# Mutations of a minibinder against a DUF4160 domain-containing protein

The target was a DUF4160 domain-containing protein from Actinomycetes.

Target sequence: MPKLSFFYGISIYMYPRDHNPPHFHAIYGEFSAQVLISNGLLVNGSLPRRAERLVREWLHAHQNEIYQAWINLQGGKSVEAIEPLR

Starting binder sequence: SSLEEALAVKESPEFKADLKKIIKENGTDAKKLLKALKEYVKKKGLDLEPHEFGILAFSLAMEIVKMGGTEEDENEVLELDYKESQEAMKQQ

Computed backbone of the complex, before any changes:
Amino acid sequence: MPKLSFFYGISIYMYPRDHNPPHFHAIYGEFSAQVLISNGLLVNGSLPRRAERLVREWLHAHQNEIYQAWINLQGGKSVEAIEPLR
Amino acid sequence: SSLEEALAVKESPEFKADLKKIIKENGTDAKKLLKALKEYVKKKGLDLEPHEFGILAFSLAMEIVKMGGTEEDENEVLELDYKESQEAMKQQ
């Protein structure tokens, strides 16, 4: 299970052979959520508001790379870590 | 691919300027904004899958807050886009 990024205490993971729609997992302390790659909407779970905002900003800035990571990972290829939010 | 086209539009300076125009002309009403964005995409000759359209809707929603709208306004656009995307995929 690759860890794609880490910033402000938030860990970003993506799983191989996961179901659609394209999404990643964000973990912040005891909170976790699935996040849609298309628009950053949280599905399944929750994050504190500040963490949710930071994840959405990161996603928007790196959306192309995150989509490519999903495509590669579901296709059985390796993925590289993505630049954290600064 | 149409995904690559959507992502290229998202990053273009022209699209960023056009988002400001769309918001100025329609306010922060999610239905009006998404309708205007659908007309914009059609005028550009893009044939996007629902989730690819969502990429552009995401930029639109984030621009609302940059222009002085609320996070609730942004979230209403995201929620409506997701609902419409799910409905569109059922009909495909």

All structures and effects on binding described here were computed, not measured.

## Y82->N

In the starting design, which served as the first template, Y82 on binder helix 5 rested against the target's L36 and L41. Y82->N was predicted to leave binding about the same, and the template was retained. Asparagine kept L41 but no longer reached L36, while the binder's L7 gained contact with target Q63 and Y67, and its L78 traded packing on N39 for L41. The aromatic ring thus seemed dispensable, perhaps because other contacts compensated.

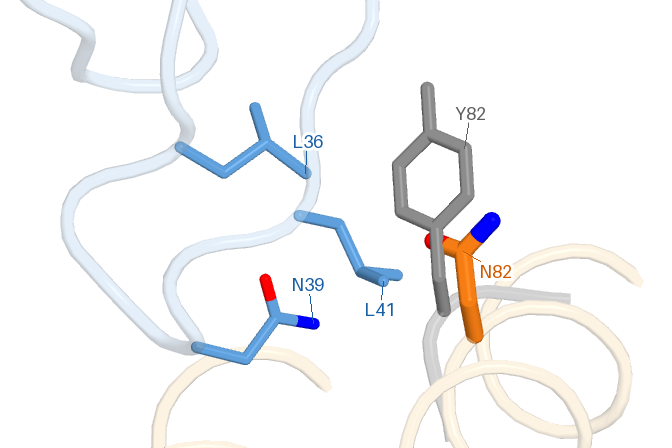
Y82->N beside target L36, N39 and L41, with the old side chain in gray, the new one in orange and target residues in blue. Dashes in these pictures mark polar contacts in a single prediction; the discussion ignores those that don't recur across predictions.

## F58->T

F58, on binder helix 4, lay against the target's N39, R56, L59, H60 and Q63. The F58->T mutation was predicted to diminish binding greatly and was discarded. The mutant could not be placed reliably on the target. Threonine is short and partly polar, and probably could not fill the space among these residues.

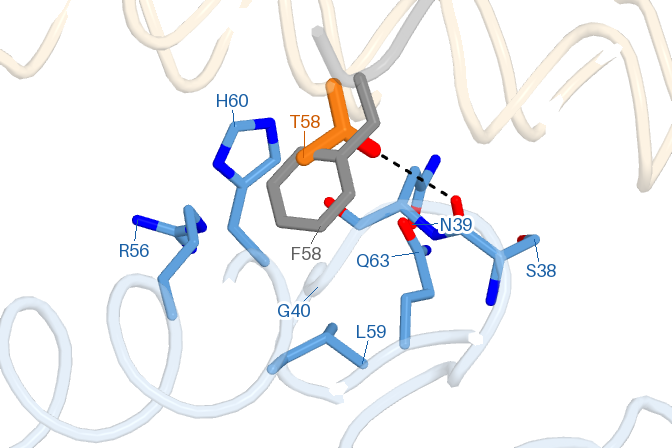
F58->T with target S38, N39, G40, R56, L59, H60 and Q63.

## L7->T

On binder helix 1, L7 contacted the target's N64. L7->T was predicted to boost binding, and this mutant became the template. Threonine only grazed N64, but hydrogen bonds appeared from binder N75 to target R56 and from binder D81 to target N39, and L78 gained contact with L41. The binder's K10 and F58 stopped packing against Q63. The benefit may have come from a small shift in how the binder sat, since threonine itself touched so little.

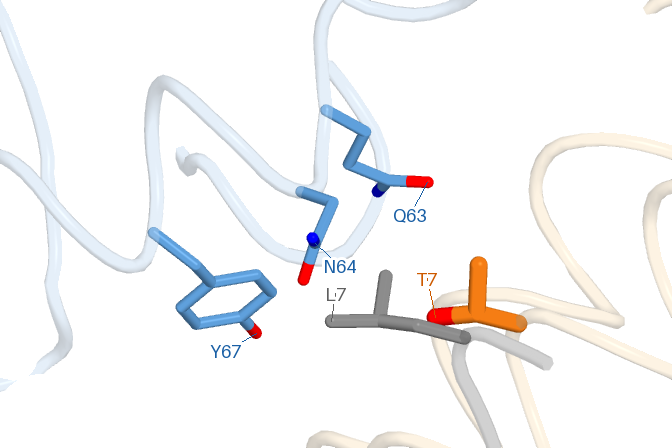
L7->T near target Q63, N64 and Y67.

## L78->F

The binder's L78, in helix 5, nestled against target N39 and L41 and made a backbone hydrogen bond to N39. With L78->F, binding was predicted to diminish sharply, so leucine stayed. No trustworthy arrangement of the complex emerged. A rigid aromatic ring may have been the wrong shape for a site so close to the target's loop.

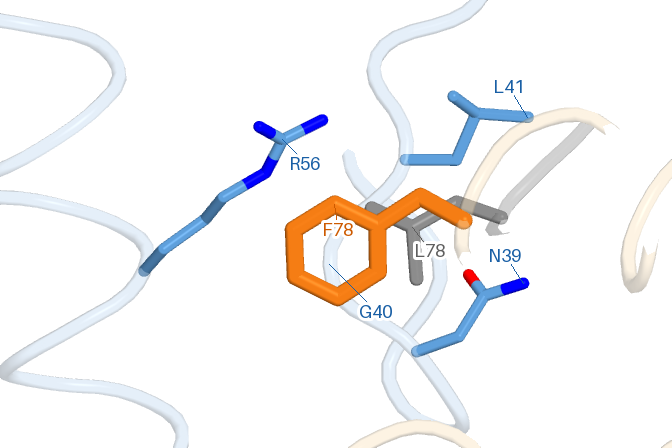
L78->F with target N39, G40, L41 and R56.

## E71->D

E71 of binder helix 5 formed salt bridges with the target's R49 and R53. Shortening it through E71->D was predicted to boost binding, and the mutation joined T7 in the template. Aspartate kept the same salt bridges, so the contacts alone did not explain the gain. Possibly the shorter, less flexible side chain held its charge more steadily against the arginines.

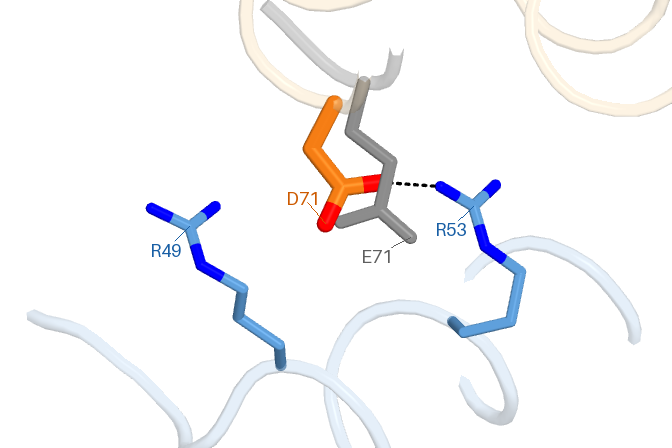
E71->D beside target R49 and R53.

## K10->R

From binder helix 1, K10 leaned on target H60 and hydrogen-bonded to both the H60 backbone and Q63. Although conservative, K10->R was predicted to diminish binding and was not adopted. Arginine reproduced all these interactions, leaving no evident cause for the loss. Its broad guanidinium group may have fitted less comfortably than the compact amine of lysine.

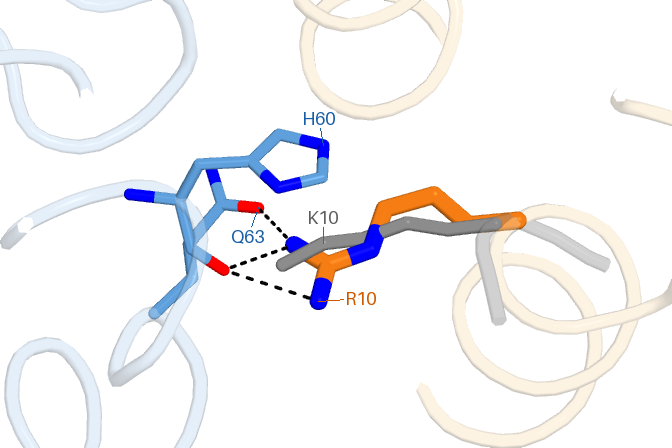
K10->R beside target H60 and Q63.

## L78->M

L78->M replaced the binder leucine that lay against target N39 and L41 and bonded to N39 through the backbone. A large drop in binding was predicted, and the template was left alone. Methionine preserved these contacts and also reached R56, so no missing interaction accounted for the result. Together with the phenylalanine mutant, it suggested that the site favored leucine's branched shape over hydrophobicity alone.

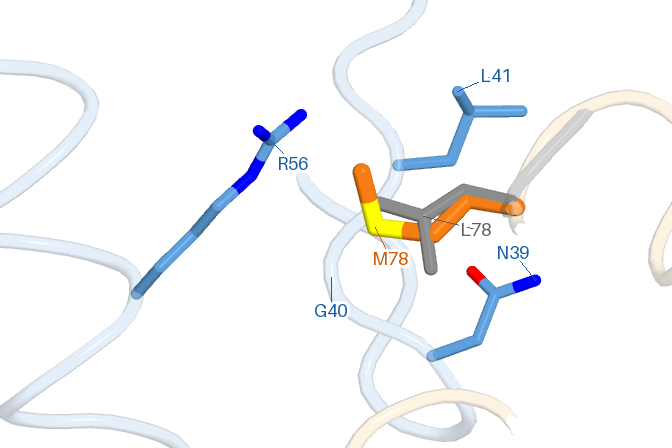
L78->M with target N39, G40, L41 and R56.

## T7->F

The template's T7 made only glancing contact with target N64. The T7->F mutation was predicted to boost binding and was carried forward alongside D71. Phenylalanine spread across Q63, N64 and Y67. Elsewhere, binder I55 gained a hydrogen bond between its backbone and that of target S38, and F58 regained Q63. The ring probably covered this face of the target helix better than either earlier residue. Size was not the whole explanation, however, as threonine had outperformed the larger leucine.

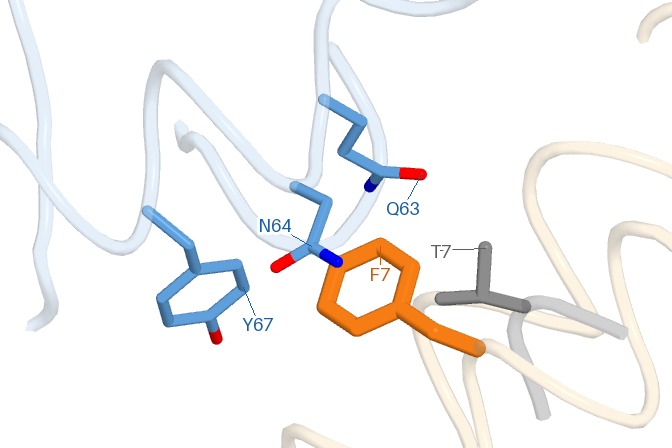
T7->F against target Q63, N64 and Y67.

## E74->D

E74, on binder helix 5, formed salt bridges with target R53 and R56. Predicted binding was essentially unchanged by E74->D, and glutamate was kept. Aspartate maintained the salt bridges, and binder M62 picked up a contact with R56. The long, flexible arginines could presumably accommodate an acid of either length.

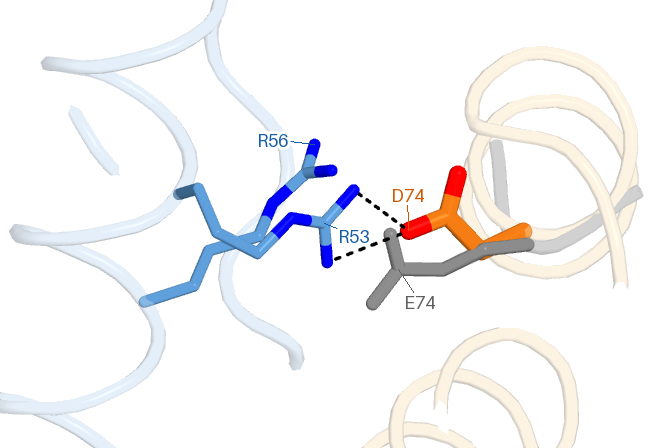
E74->D beside target R53 and R56.

## N75->Q

The next residue of binder helix 5, N75, hydrogen-bonded to target R56. N75->Q was predicted to have little effect on binding and did not enter the template. Glutamine lost the bond and merely brushed L41, E52 and R56. That bond probably contributed little, perhaps because R56 was already paired with the binder's E74.

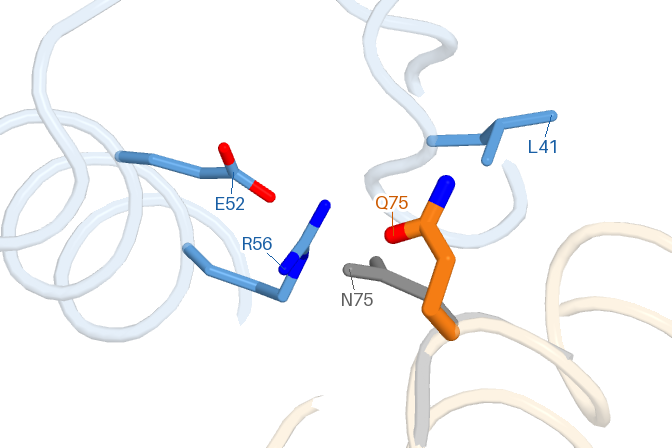
N75->Q near target L41, E52 and R56.

## D81->H

Farther along binder helix 5, D81 made a hydrogen bond to the target's N39. The D81->H mutant was predicted to show diminished binding and was set aside. Histidine scarcely met N39, and the bond was gone. A small carboxylate seemed better placed than an imidazole ring to accept a hydrogen bond from this loop residue.

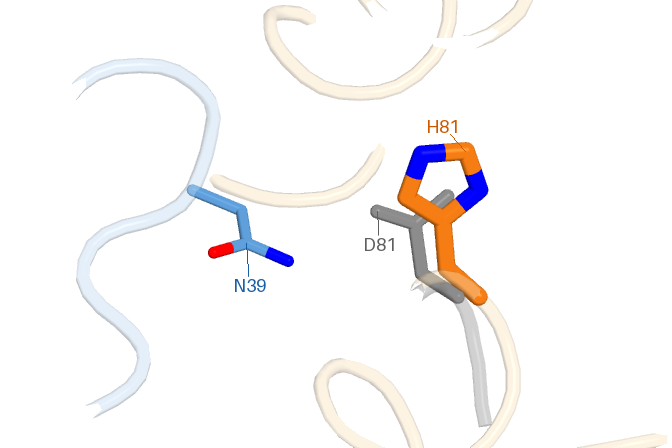
D81->H beside target N39.

## F58->L

In the current template, binder F58 contacted target N39, G40, R56, L59, H60 and Q63. F58->L was predicted neither to boost nor to diminish binding appreciably, so phenylalanine remained. Leucine gave up G40 and Q63 but held the rest. Binder M62 gained contact with R56, while N75 lost its hydrogen bond to that residue. Set against the threonine mutant, this implied a need for hydrophobic bulk, though not necessarily an aromatic ring.

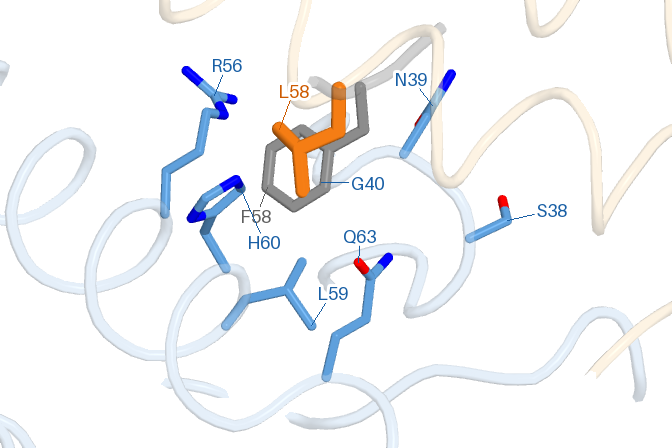
F58->L with target S38, N39, G40, R56, L59, H60 and Q63.

## V65->I

V65 of binder helix 4 only skimmed the target's R53. After V65->I, binding was predicted to stay much as it was, and the template kept valine. Isoleucine touched R53 just as lightly, suggesting that the position was too peripheral for an extra methyl group to matter.

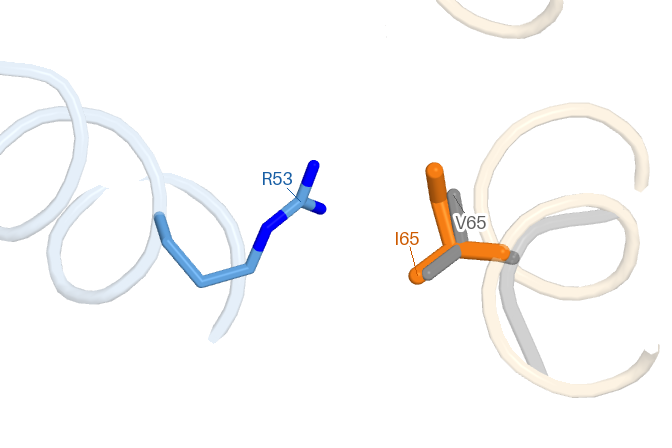
V65->I near target R53.

## M62->R

Also on binder helix 4, M62 rested on target E57 and H60. M62->R was predicted to be roughly neutral for binding and was not carried forward. Arginine retained this packing and added a salt bridge to E57, but binder F58 lost contact with Q63 and E74 lost its salt bridge to R53. These losses may have offset the new charge pair.

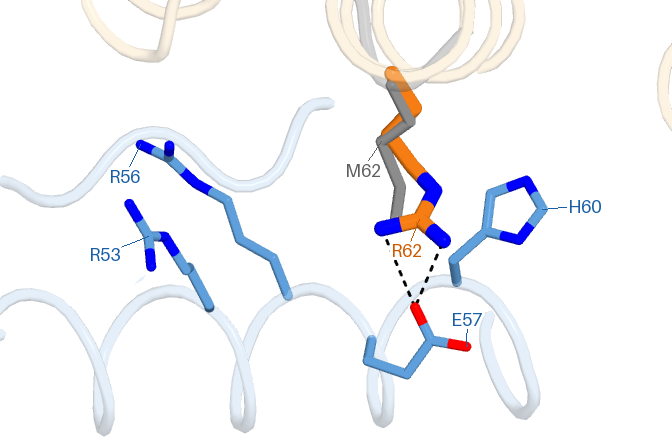
M62->R with target R53, R56, E57 and H60.

## I55->S

I55, in binder helix 4, lay against target Q63 and Y67, with its backbone hydrogen-bonded to that of S38. I55->S was predicted to diminish binding, and isoleucine was retained. Serine kept the backbone bond and formed a hydrogen bond to Q63, but the packing disappeared. On binder helix 1, L3 gained contact with Y67, whereas F7 lost it and K10 let go of H60. Isoleucine's nonpolar bulk therefore probably both covered the target and helped to seat the neighboring helix.

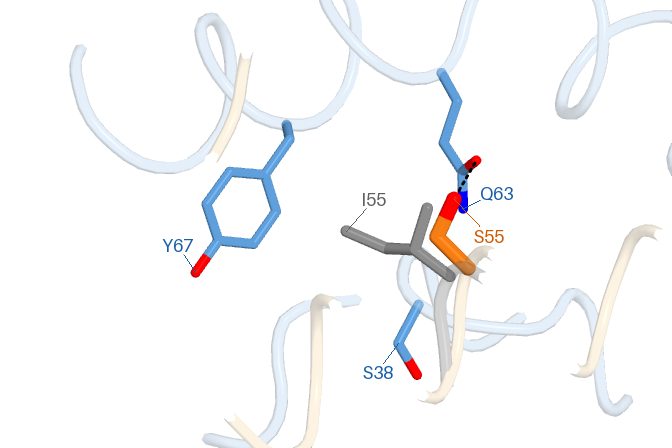
I55->S with target S38, Q63 and Y67.

## N75->L

N75->L put a nonpolar side chain in place of the binder asparagine that hydrogen-bonded to target R56. No appreciable change in binding was predicted, and the template stood. Like glutamine, leucine made only faint contact with L41, E52 and R56. The similar results for polar and nonpolar replacements supported a minor role for this position.

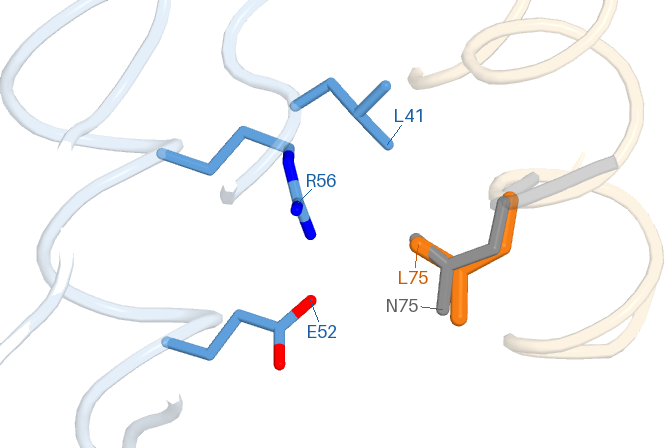
N75->L near target L41, E52 and R56.

## K10->S

K10->S shortened the binder lysine that lay on target H60 and hydrogen-bonded to its backbone and to Q63. This mutation was predicted to diminish binding and was dropped. Serine made no lasting contact with the target, and binder I55 lost its backbone bond to S38, although L3 gained contact with Y67. Given the arginine result as well, the site appeared to favor both the reach and the compact tip of lysine.

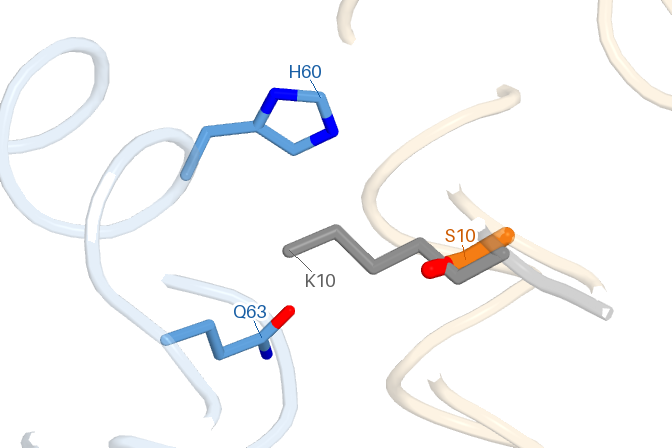
K10->S near target H60 and Q63.

## The final design: L7->F and E71->D

The best design carried F7, reached by way of threonine, and D71. It was predicted to bind far better than the starting design, and its interface was modelled with confidence.

Final binder sequence: SSLEEAFAVKESPEFKADLKKIIKENGTDAKKLLKALKEYVKKKGLDLEPHEFGILAFSLAMEIVKMGGTDEDENEVLELDYKESQEAMKQQ

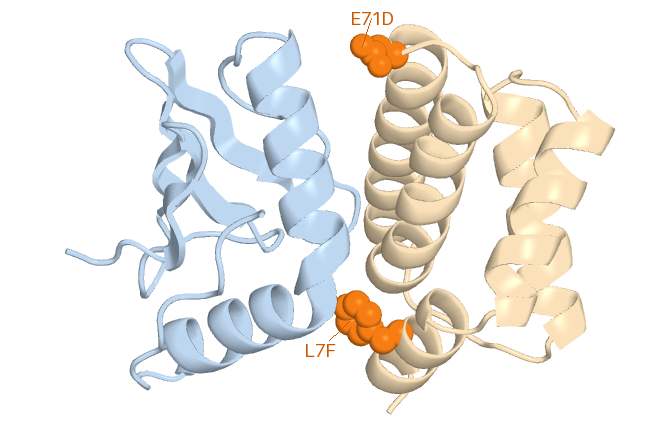
The whole final complex, with the target in pale blue, the binder in pale orange and the side chains that differ from the start as orange spheres.

## What the target favored

The predictions favored nonpolar cover along the target helix running from R56 to Y67. This meant a bulky hydrophobe, phenylalanine or leucine, at binder position 58, isoleucine at 55 against Q63 and Y67, and phenylalanine at 7 across Q63, N64 and Y67. Lysine was preferred at position 10, bonding to the H60 backbone and Q63.

At the target loop bearing N39 and L41, the predictions favored leucine at binder position 78 and a hydrogen-bonding aspartate at 81. The target's R49, R53 and R56 were met by acids, with aspartate preferred at 71 and either aspartate or glutamate serving at 74. Positions 62, 65, 75 and 82 tolerated the replacements tried but gained nothing from them.

The changes to avoid, by these predictions, were above all threonine at 58 and phenylalanine or methionine at 78, followed by serine at 55, arginine or serine at 10, and histidine at 81. An added salt bridge or a wider set of contacts did not by itself ensure stronger predicted binding.